Substitutions in an antibody against Chitinophaga phosphoribosylpyrophosphate synthetase

The target is phosphoribosylpyrophosphate synthetase from Chitinophaga, possibly just one domain of it. Its site combines a helix face with neighboring strands and loops.

Target sequence: MKDYVSLAAALQELYNNGYCVDFTTDTVCLYCGEYDIRLDPEDFHIDEYVELTASAGSDAGKIVYAITSISGEKGTLVLNAGTYIASINARMARKLRLDQ

Starting antibody Fv: VH: EVQLLESGGGLVQPGGSLRLSCAASGFTVRSYLMSWVRQAPGKGLEWVSSISRRRDRTYYADSVKGRFTISRDNSKNTLYLQMNSLRAEDTAVYYCARHGLSEGGLLTGMDVWGQGTTVTVSS VL: QAVLTQPASLSASPGASASLTCTLRSGDLVALKNVYWYQQKPGSPPQYLLRYANDKHKQQGSGVPSRFSGSKDASANAGILLISGLQSEDEADYYCMISLNDEFVFGGGTKLTVL

Co-folded model of the target and the binder:
Amino acid sequence: MKDYVSLAAALQELYNNGYCVDFTTDTVCLYCGEYDIRLDPEDFHIDEYVELTASAGSDAGKIVYAITSISGEKGTLVLNAGTYIASINARMARKLRLDQ
Amino acid sequence: EVQLLESGGGLVQPGGSLRLSCAASGFTVRSYLMSWVRQAPGKGLEWVSSISRRRDRTYYADSVKGRFTISRDNSKNTLYLQMNSLRAEDTAVYYCARHGLSEGGLLTGMDVWGQGTTVTVSS
Amino acid sequence: QAVLTQPASLSASPGASASLTCTLRSGDLVALKNVYWYQQKPGSPPQYLLRYANDKHKQQGSGVPSRFSGSKDASANAGILLISGLQSEDEADYYCMISLNDEFVFGGGTKLTVL
């Protein structure tokens, strides 16, 4: 995994590699309102994952996921590493490596 | 022919309610992301609300959250906007719009618009 | 301030080109956004023109002439709508739009006058 100096640098590189969907999560699924996409844990794969431990300021401790859906949509998800997602859906927490 | 026709606009006092309808023909509302967009007299476009085709996820602009509810009736192929607690600043022409699909099945911009229905909130 | 800023008006001559800018506020990067463009003539609803993310990820609206195209100026944090070969019928209001936090945001619009 590459070390990035900022969230913007990580997102720009992933965007240039075709990860153009901006996913978010409600702890049950991933979604993107712009493209009207909803992904349950079984609907996607984590291609890459990087924690921004070398970054400074507000970017420190963020995790960037590169995601491909089973339908071929490619996008990113950004979470704070210190953010506790109290998972109602344990499969999502396990998928995102947040169940430790 | 793909068409959207809004109705239900009118004059209403502040604090009042209206329900807008958007009848669709030539396509199935359930199969598309649908939006309401408004335009105040002499002003620009403002997105109001959207409803997802998948599992009816809804989205709202901050200016209308808690007051407006988007819904649809698939049996009537009709989109609705329930507007409660109306304010003077809600005065606008309200358009419904369909987001298009590209060849990969990804959503594009709003490619079909209705002619709009006018809501006037005045005391 | 406003999420998207467009100049209120722009004039250009028939046959020339017009470059309409849509500047995204500081703190958000236009390089990471689809920029959607709409045309609206008086008394009519808007019409979708195109979406531009980059040269590999763009989409022209149905029936929209190829003389309408999108681009970005990363240094200005702006989306750009280019209209080449301007015709009198291109006189209209033009709106940009982005998605931000799963919501849609329009710019304030630019009135293009063709003189």

On the target, the helix presents Ala8, Leu11, Gln12 and Tyr15, and the rest of the site lies mainly between Asp22 and Asp40. Antibody residues are marked HC for heavy chain or LC for light chain, with sequential numbering along each chain. Unmarked residues belong to the target. All structures and outcomes here are computed, and none comes from an experiment. Each variant is compared with the parent sequence, the best design up to that point.

Are HC Arg57 to Ser and LC Leu32 to Ile together likely to hurt the interaction with the target? Yes, they are predicted to hurt it. HC Arg57 forms a salt bridge with Asp26 and lies against Tyr31, while LC Leu32 rests on Leu11 and Tyr15. The variant cannot be placed reliably on the target. Losing the salt bridge is a plausible cost, but this pairing cannot separate the two effects.

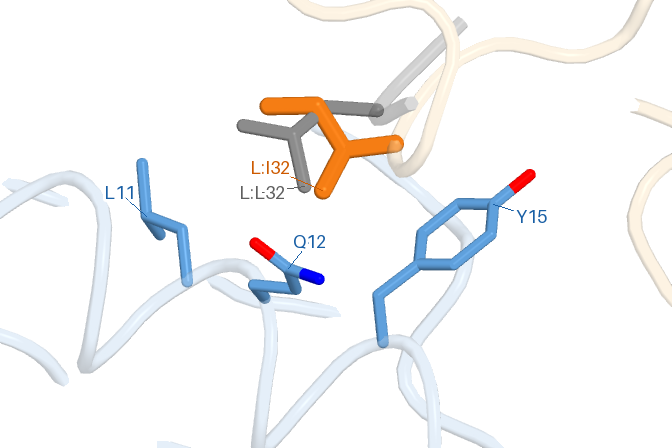
LC Leu32 to Ile, with the old side chain gray, the new one orange, and target Leu11, Gln12 and Tyr15 blue. In every panel, a dashed line is a polar contact in that particular model; a bond that most other predictions lack is treated as absent in the text.

Is LC Tyr36 to Arg likely to make the antibody stickier toward the target? No, it is predicted to be less sticky. The tyrosine sits against Glu34 and hydrogen bonds to it. Arginine offers a complementary charge, yet yields no dependable model, suggesting that the ring's shape and hydroxyl position matter more here.

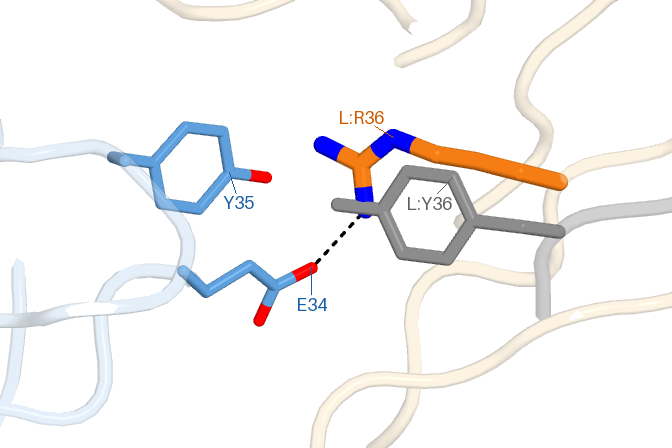
LC Tyr36 to Arg, beside target Glu34 and Tyr35.

Would the LC Asp102 to Ser variant bind less well than the parent sequence? No, it is predicted to bind far better, and it becomes the parent sequence. In CDR-L3, serine keeps the aspartate's contact with Tyr31 and its hydrogen bond to the Gly33 backbone, though a bond to Thr24 is absent from this model. HC Tyr59 also gains contact with Tyr31. The likely benefit is removing a negative charge from an acidic neighborhood while still offering a hydrogen bond.

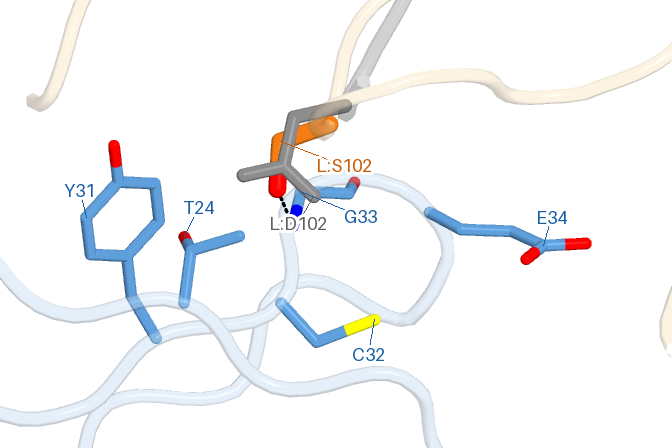
LC Asp102 to Ser, with target Thr24, Tyr31, Gly33 and Glu34.

Could HC Ser52 to Lys with LC Asn54 to Ile weaken the interaction? Yes, it is expected to weaken it greatly. HC Ser52 only grazes Asp36, as LC Asn54 does Tyr15, and the variant has no trustworthy placement. A long lysine may not fit where serine does, but either substitution could be responsible.

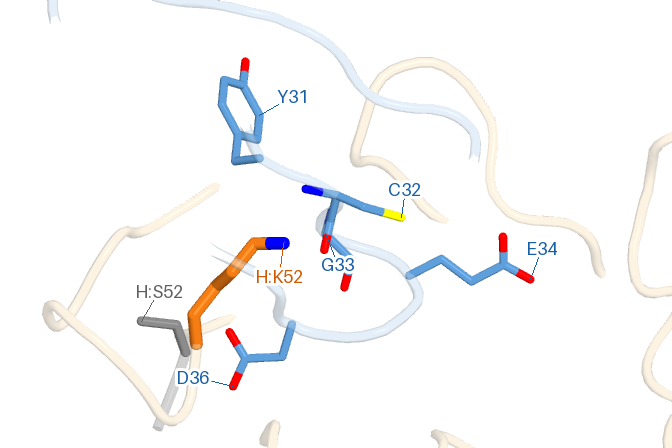
HC Ser52 to Lys, overlaid on the parent pose near target Tyr31, Gly33 and Asp36.

Would HC Leu33 to Phe with LC Ala31 to Phe hurt the interaction? Yes, the prediction is far worse. HC Leu33 lies just within reach of Gly33, Glu34 and Asp36, and LC Ala31 brushes Gln12 and Tyr15. With two added rings, no reliable complex emerges. A light contact need not mean there is room for a larger residue.

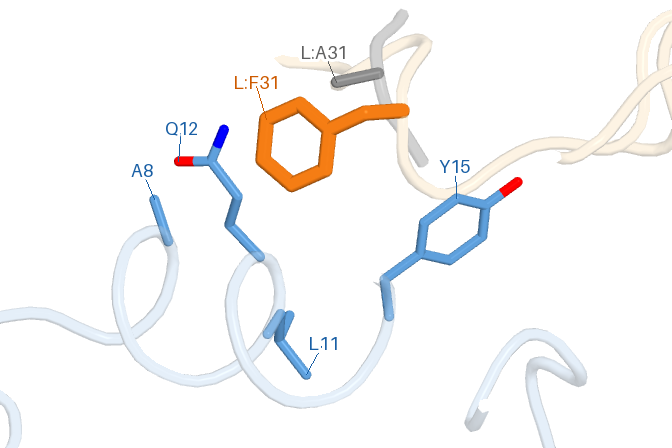
LC Ala31 to Phe, with target Ala8, Leu11, Gln12 and Tyr15.

Are HC Arg57 to Gly and LC Ser102 to Asp likely to make the antibody stickier? No, it is predicted to be much less sticky. Glycine removes the side chain that pairs with Asp26 and covers Tyr31, while aspartate restores the less favored charge beside Gly33. Both plausibly contribute, although the new contacts are too uncertain to read.

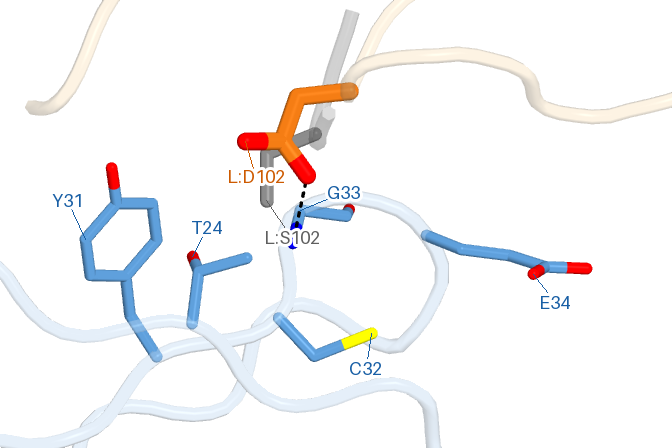
LC Ser102 to Asp, with target Thr24, Tyr31, Gly33 and Glu34.

Would a variant with HC Ser52 to His and HC Tyr59 to Leu bind less well than the parent sequence? Yes, far less well in the prediction. Histidine adds bulk near Asp36, and leucine removes the ring that lies over Tyr31 and Gly33. Either could disturb the fit of CDR-H2, and the model offers no firm pose to distinguish them.

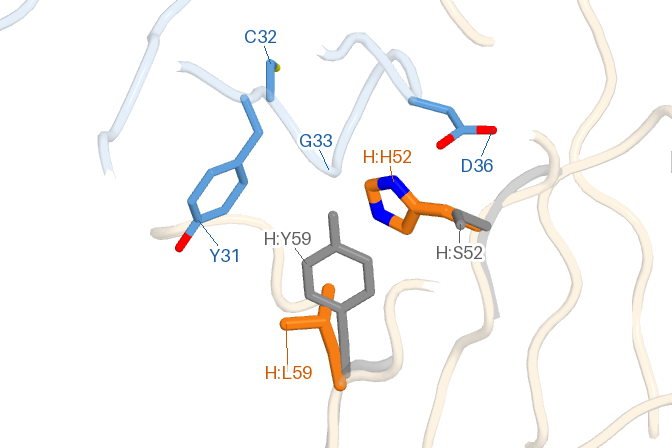
HC Ser52 to His and HC Tyr59 to Leu, overlaid on the parent pose near target Tyr31, Gly33 and Asp36.

Could LC Ser99 to Thr weaken the interaction? Yes, it is predicted to weaken it sharply. The serine sits against Glu34, which LC Asn34, LC Tyr36 and LC Phe104 also surround. Threonine adds only a methyl group, yet the antibody's placement becomes uncertain. The space around this glutamate is probably too tight for a branched side chain.

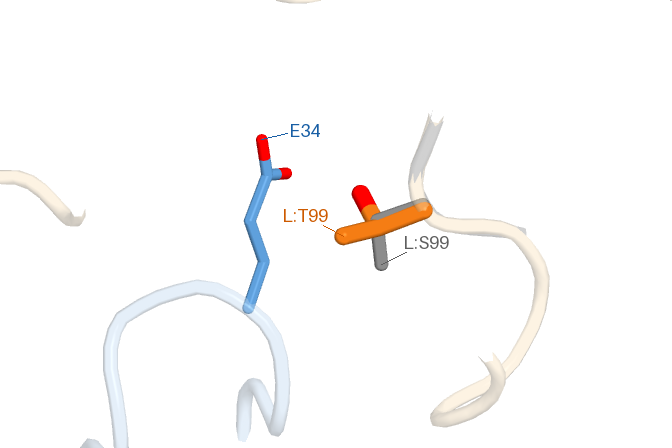
LC Ser99 to Thr, overlaid on the parent pose beside target Glu34.

Is HC Leu33 to Tyr likely to hurt the interaction? Yes, it is expected to hurt it badly. Leucine skims Gly33, Glu34 and Asp36, whereas tyrosine gives no convincing arrangement. This substitution stands alone, so it supports the inference that an aromatic ring is too bulky here, as phenylalanine may also be.

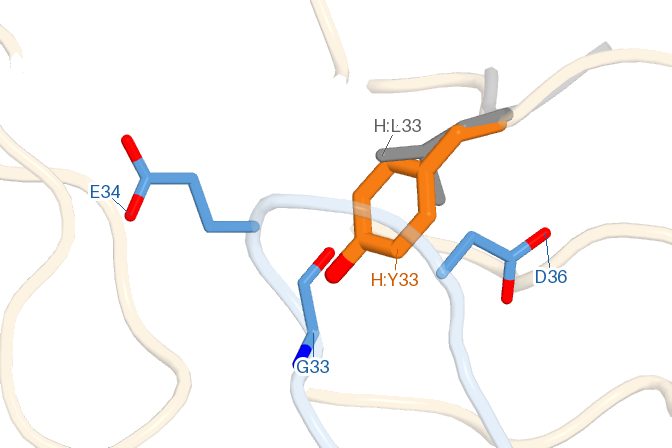
HC Leu33 to Tyr, overlaid on the parent pose near target Gly33, Glu34 and Asp36.

Is LC Leu32 to Ile alone likely to make the antibody stickier? Yes, it is predicted to be stickier, and the substitution is carried forward. Isoleucine meets the same helix residues as leucine, namely Leu11, Gln12 and Tyr15, while neighboring LC Lys33 gains a salt bridge with Asp22. Branching closer to the backbone may settle CDR-L1 in a position that permits this pairing. The result also points to HC Arg57 to Ser as the liability in the first variant, although the parent sequences differ.

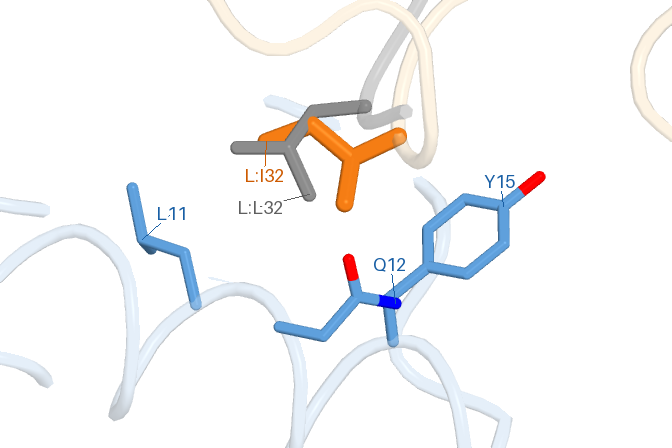
LC Leu32 to Ile, beside target Leu11, Gln12 and Tyr15.

Would the LC Asn54 to Tyr variant bind less well than the parent sequence? Yes, its computed binding is far poorer. Tyrosine presses against Tyr15, which asparagine hardly reaches, but the antibody shifts and HC Arg55 loses its salt bridge with Asp40. The local contact seems to come at the expense of the overall fit.

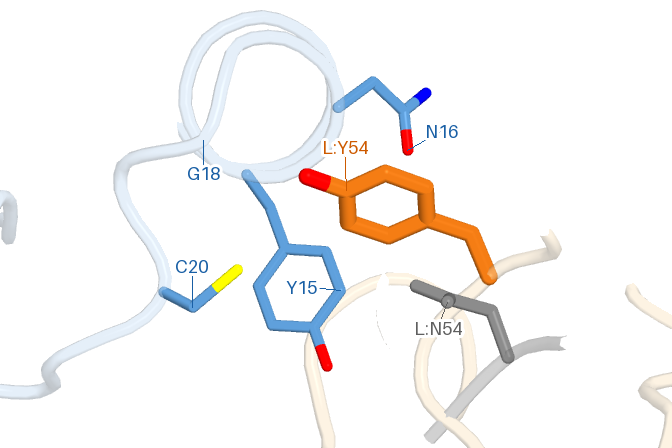
LC Asn54 to Tyr, with target Tyr15, Asn16, Gly18 and Cys20.

Could HC Arg54 to Ser with HC Leu107 to Ser weaken the interaction? That is unlikely, as the pair is predicted to strengthen it, and both join the parent sequence. HC position 54 has no lasting target contact before or after. In CDR-H3, HC Leu107 lies against Tyr35 and Asp36, whereas serine keeps the Tyr35 contact and adds a hydrogen bond between their backbones.

Nearby, HC Ser52 gains a hydrogen bond to Asp36, HC Leu33 closes against the same residue, and HC Leu106 reaches Ile37, although HC Arg53 loses a bond to the Asp36 backbone. The smaller residue at HC position 107 may let the loops sit closer, but neither substitution is tested alone.

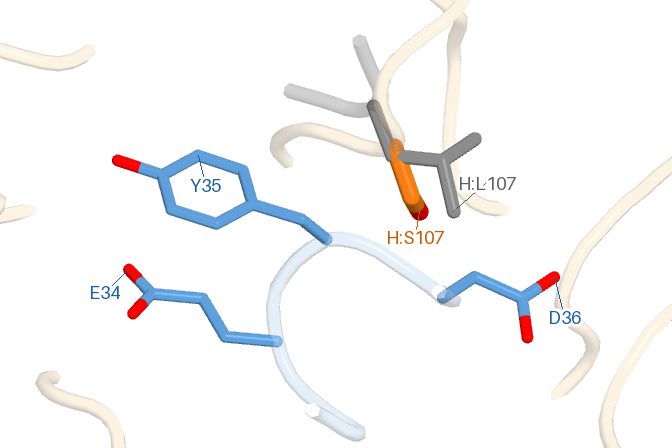
HC Leu107 to Ser, with target Glu34, Tyr35 and Asp36.

Would HC Arg55 to Gln hurt the interaction? No, the predicted interaction stays about the same, and the parent sequence is retained. Arginine pairs with Asp40 but also lies against the like-charged Arg38, so attraction and repulsion may roughly cancel. Glutamine makes no consistent contact. Hydrogen bonds are traded elsewhere too: HC Arg53 gains them to the backbones of Tyr35 and Asp36, while HC Ser52 loses its bond to Asp36 and LC Ser102 loses one it makes to Thr24 in the current parent sequence.

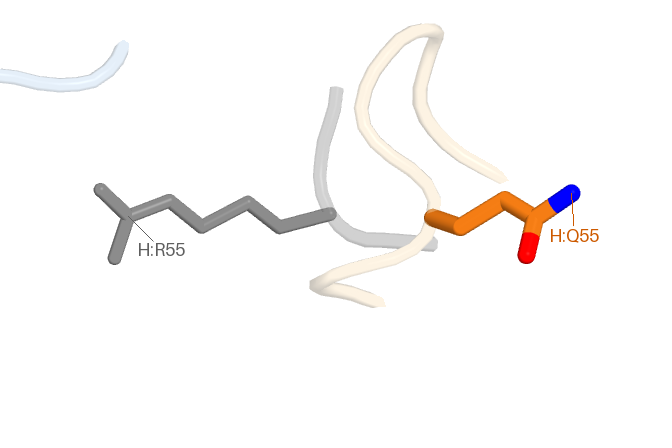
HC Arg55 to Gln, with the parent antibody overlaid on the variant's pose.

Is LC Leu29 to Trp likely to make the antibody stickier? No, predicted binding is essentially unchanged, so leucine stays. Leucine touches Ala8, and tryptophan spreads across Leu7, Ala8 and Leu11. There appears to be room for the ring, but the contacts do not explain why the wider coverage brings no gain.

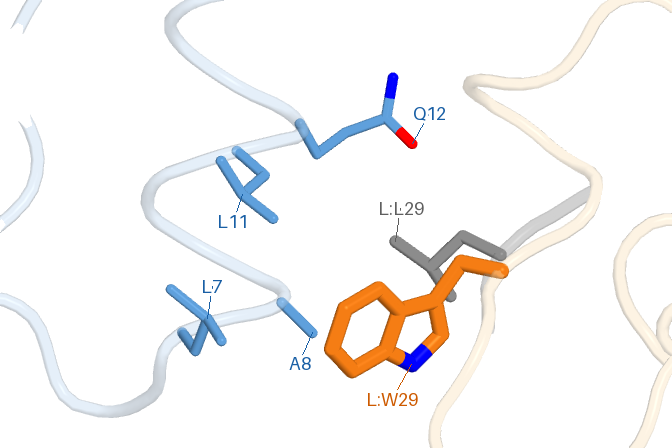
LC Leu29 to Trp, with target Leu7, Ala8, Leu11 and Gln12.

Would the HC Ser107 to Asp variant bind less well than the parent sequence? Yes, it is expected to bind far less well. Aspartate still touches Tyr35 but lacks the backbone hydrogen bond, and it puts a negative charge beside Asp36. The bond from HC Ser52 to Asp36 also disappears. Repulsion between the carboxylates is the likely cause.

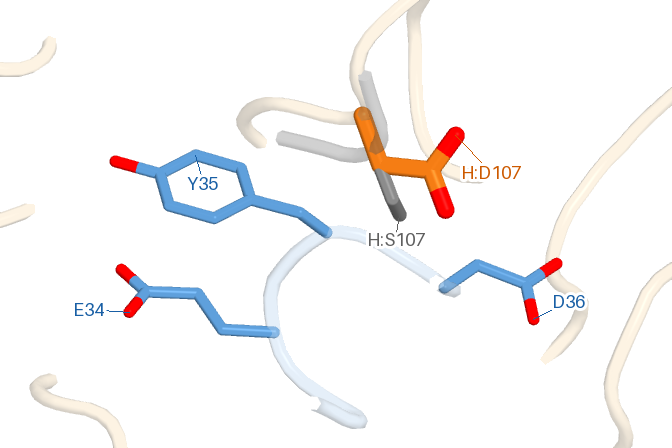
HC Ser107 to Asp, with target Glu34, Tyr35 and Asp36.

Could HC Tyr59 to Phe with LC Phe104 to Leu weaken the interaction? Yes, the modelled interaction is weaker. HC Phe59 keeps the contacts with Tyr31 and Gly33, but LC Leu104 no longer holds against Glu34. LC Ser102 loses its hydrogen bond to Thr24, while LC Asn54 gains one to Tyr15. The missing ring beside Glu34 is the more apparent cost, though the lost hydroxyl at HC position 59 may also matter.

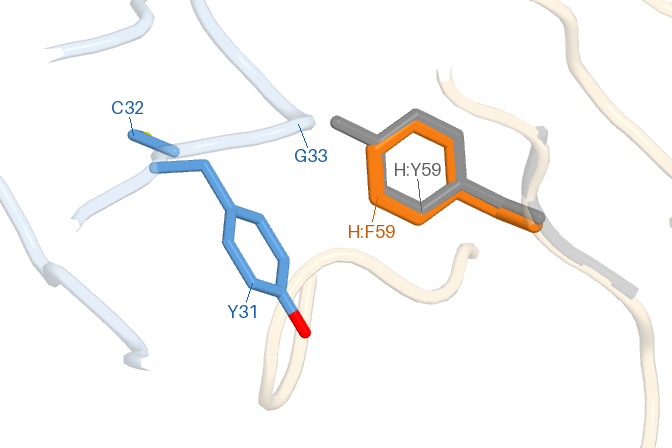
HC Tyr59 to Phe, with target Tyr31, Cys32 and Gly33.

Are HC Ser107 to Leu and LC Ser99 to Arg likely to hurt the interaction? Yes, they are predicted to hurt it severely. HC Ser107 bonds through its backbone to Tyr35 and LC Ser99 sits against Glu34, but the variant cannot be positioned with any certainty. Arginine probably overfills a space that seems too small even for threonine, and leucine may add to the loss.

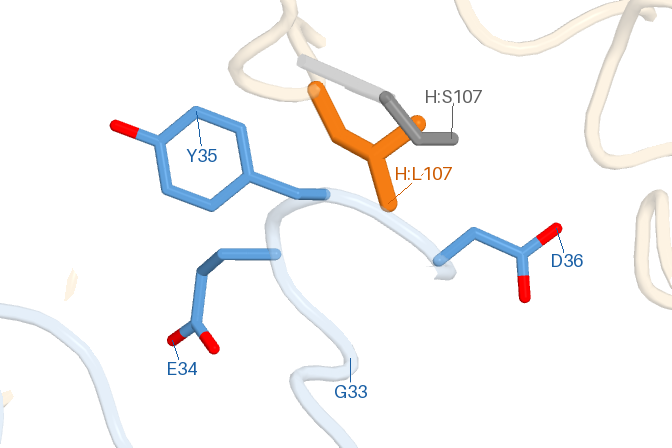
HC Ser107 to Leu, with target Gly33, Glu34, Tyr35 and Asp36.

Is HC Ser107 to Tyr likely to make the antibody stickier? No, it is predicted to be less sticky. Tyrosine lies against Tyr35 and Asp36 but gives up the backbone hydrogen bond. HC Leu33 and HC Ser52 lose their hold on Asp36, and HC Leu106 leaves Ile37. This resembles the pattern with leucine here, suggesting that bulk keeps the neighboring residues away from the target.

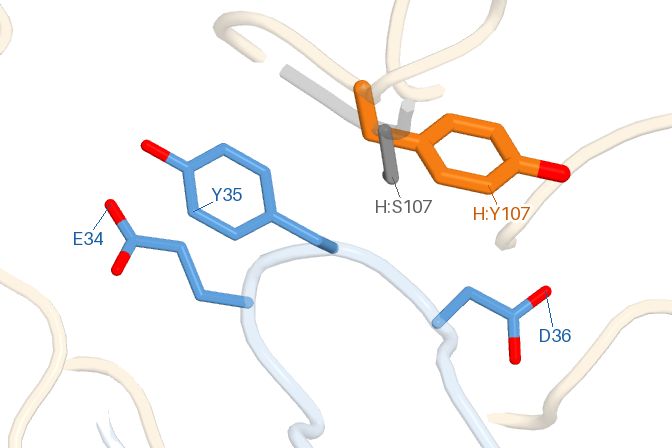
HC Ser107 to Tyr, with target Glu34, Tyr35 and Asp36.

The best design overall carries HC Arg54 to Ser, HC Leu107 to Ser, LC Leu32 to Ile and LC Asp102 to Ser. Its predicted binding is far better than that of the starting antibody, and its interface is modelled with confidence.

Final sequence: VH: EVQLLESGGGLVQPGGSLRLSCAASGFTVRSYLMSWVRQAPGKGLEWVSSISRSRDRTYYADSVKGRFTISRDNSKNTLYLQMNSLRAEDTAVYYCARHGLSEGGLSTGMDVWGQGTTVTVSS VL: QAVLTQPASLSASPGASASLTCTLRSGDLVAIKNVYWYQQKPGSPPQYLLRYANDKHKQQGSGVPSRFSGSKDASANAGILLISGLQSEDEADYYCMISLNSEFVFGGGTKLTVL

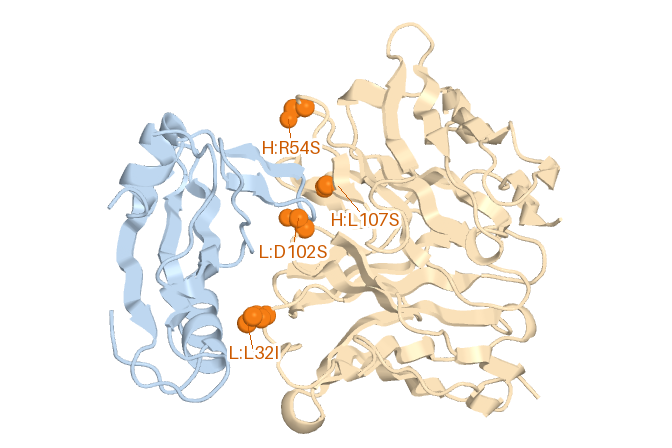
The final complex, with the target pale blue, the antibody pale orange and the side chains that differ from the start as orange spheres.

The predictions favor a binder that fits closely around the target stretch from Tyr31 to Ile37. Glu34 is held by hydrogen bonds from LC Asn34 and LC Tyr36, with small LC Ser99 and aromatic LC Phe104 alongside. Asp36 takes a salt bridge from HC Arg53, a hydrogen bond from HC Ser52 and aliphatic contact from HC Leu33. Small, neutral serines suit LC position 102 and HC position 107, where the antibody meets the target backbone. Around this core, the favored design keeps a ring at HC position 59 over Tyr31, HC Arg57 paired with Asp26, LC Lys33 paired with Asp22, and isoleucine at LC position 32 against the helix. HC position 55 tolerates glutamine, and LC position 29 tolerates tryptophan.

The predictions disfavor acidic side chains at LC position 102 and HC position 107, added bulk at LC position 99, and large rings at HC positions 33 and 107 or LC position 54. Larger residues at HC position 52 are also suspect, though seen only in paired substitutions. Although the site is acidic, a positive charge appears to be no substitute for a side chain that fits.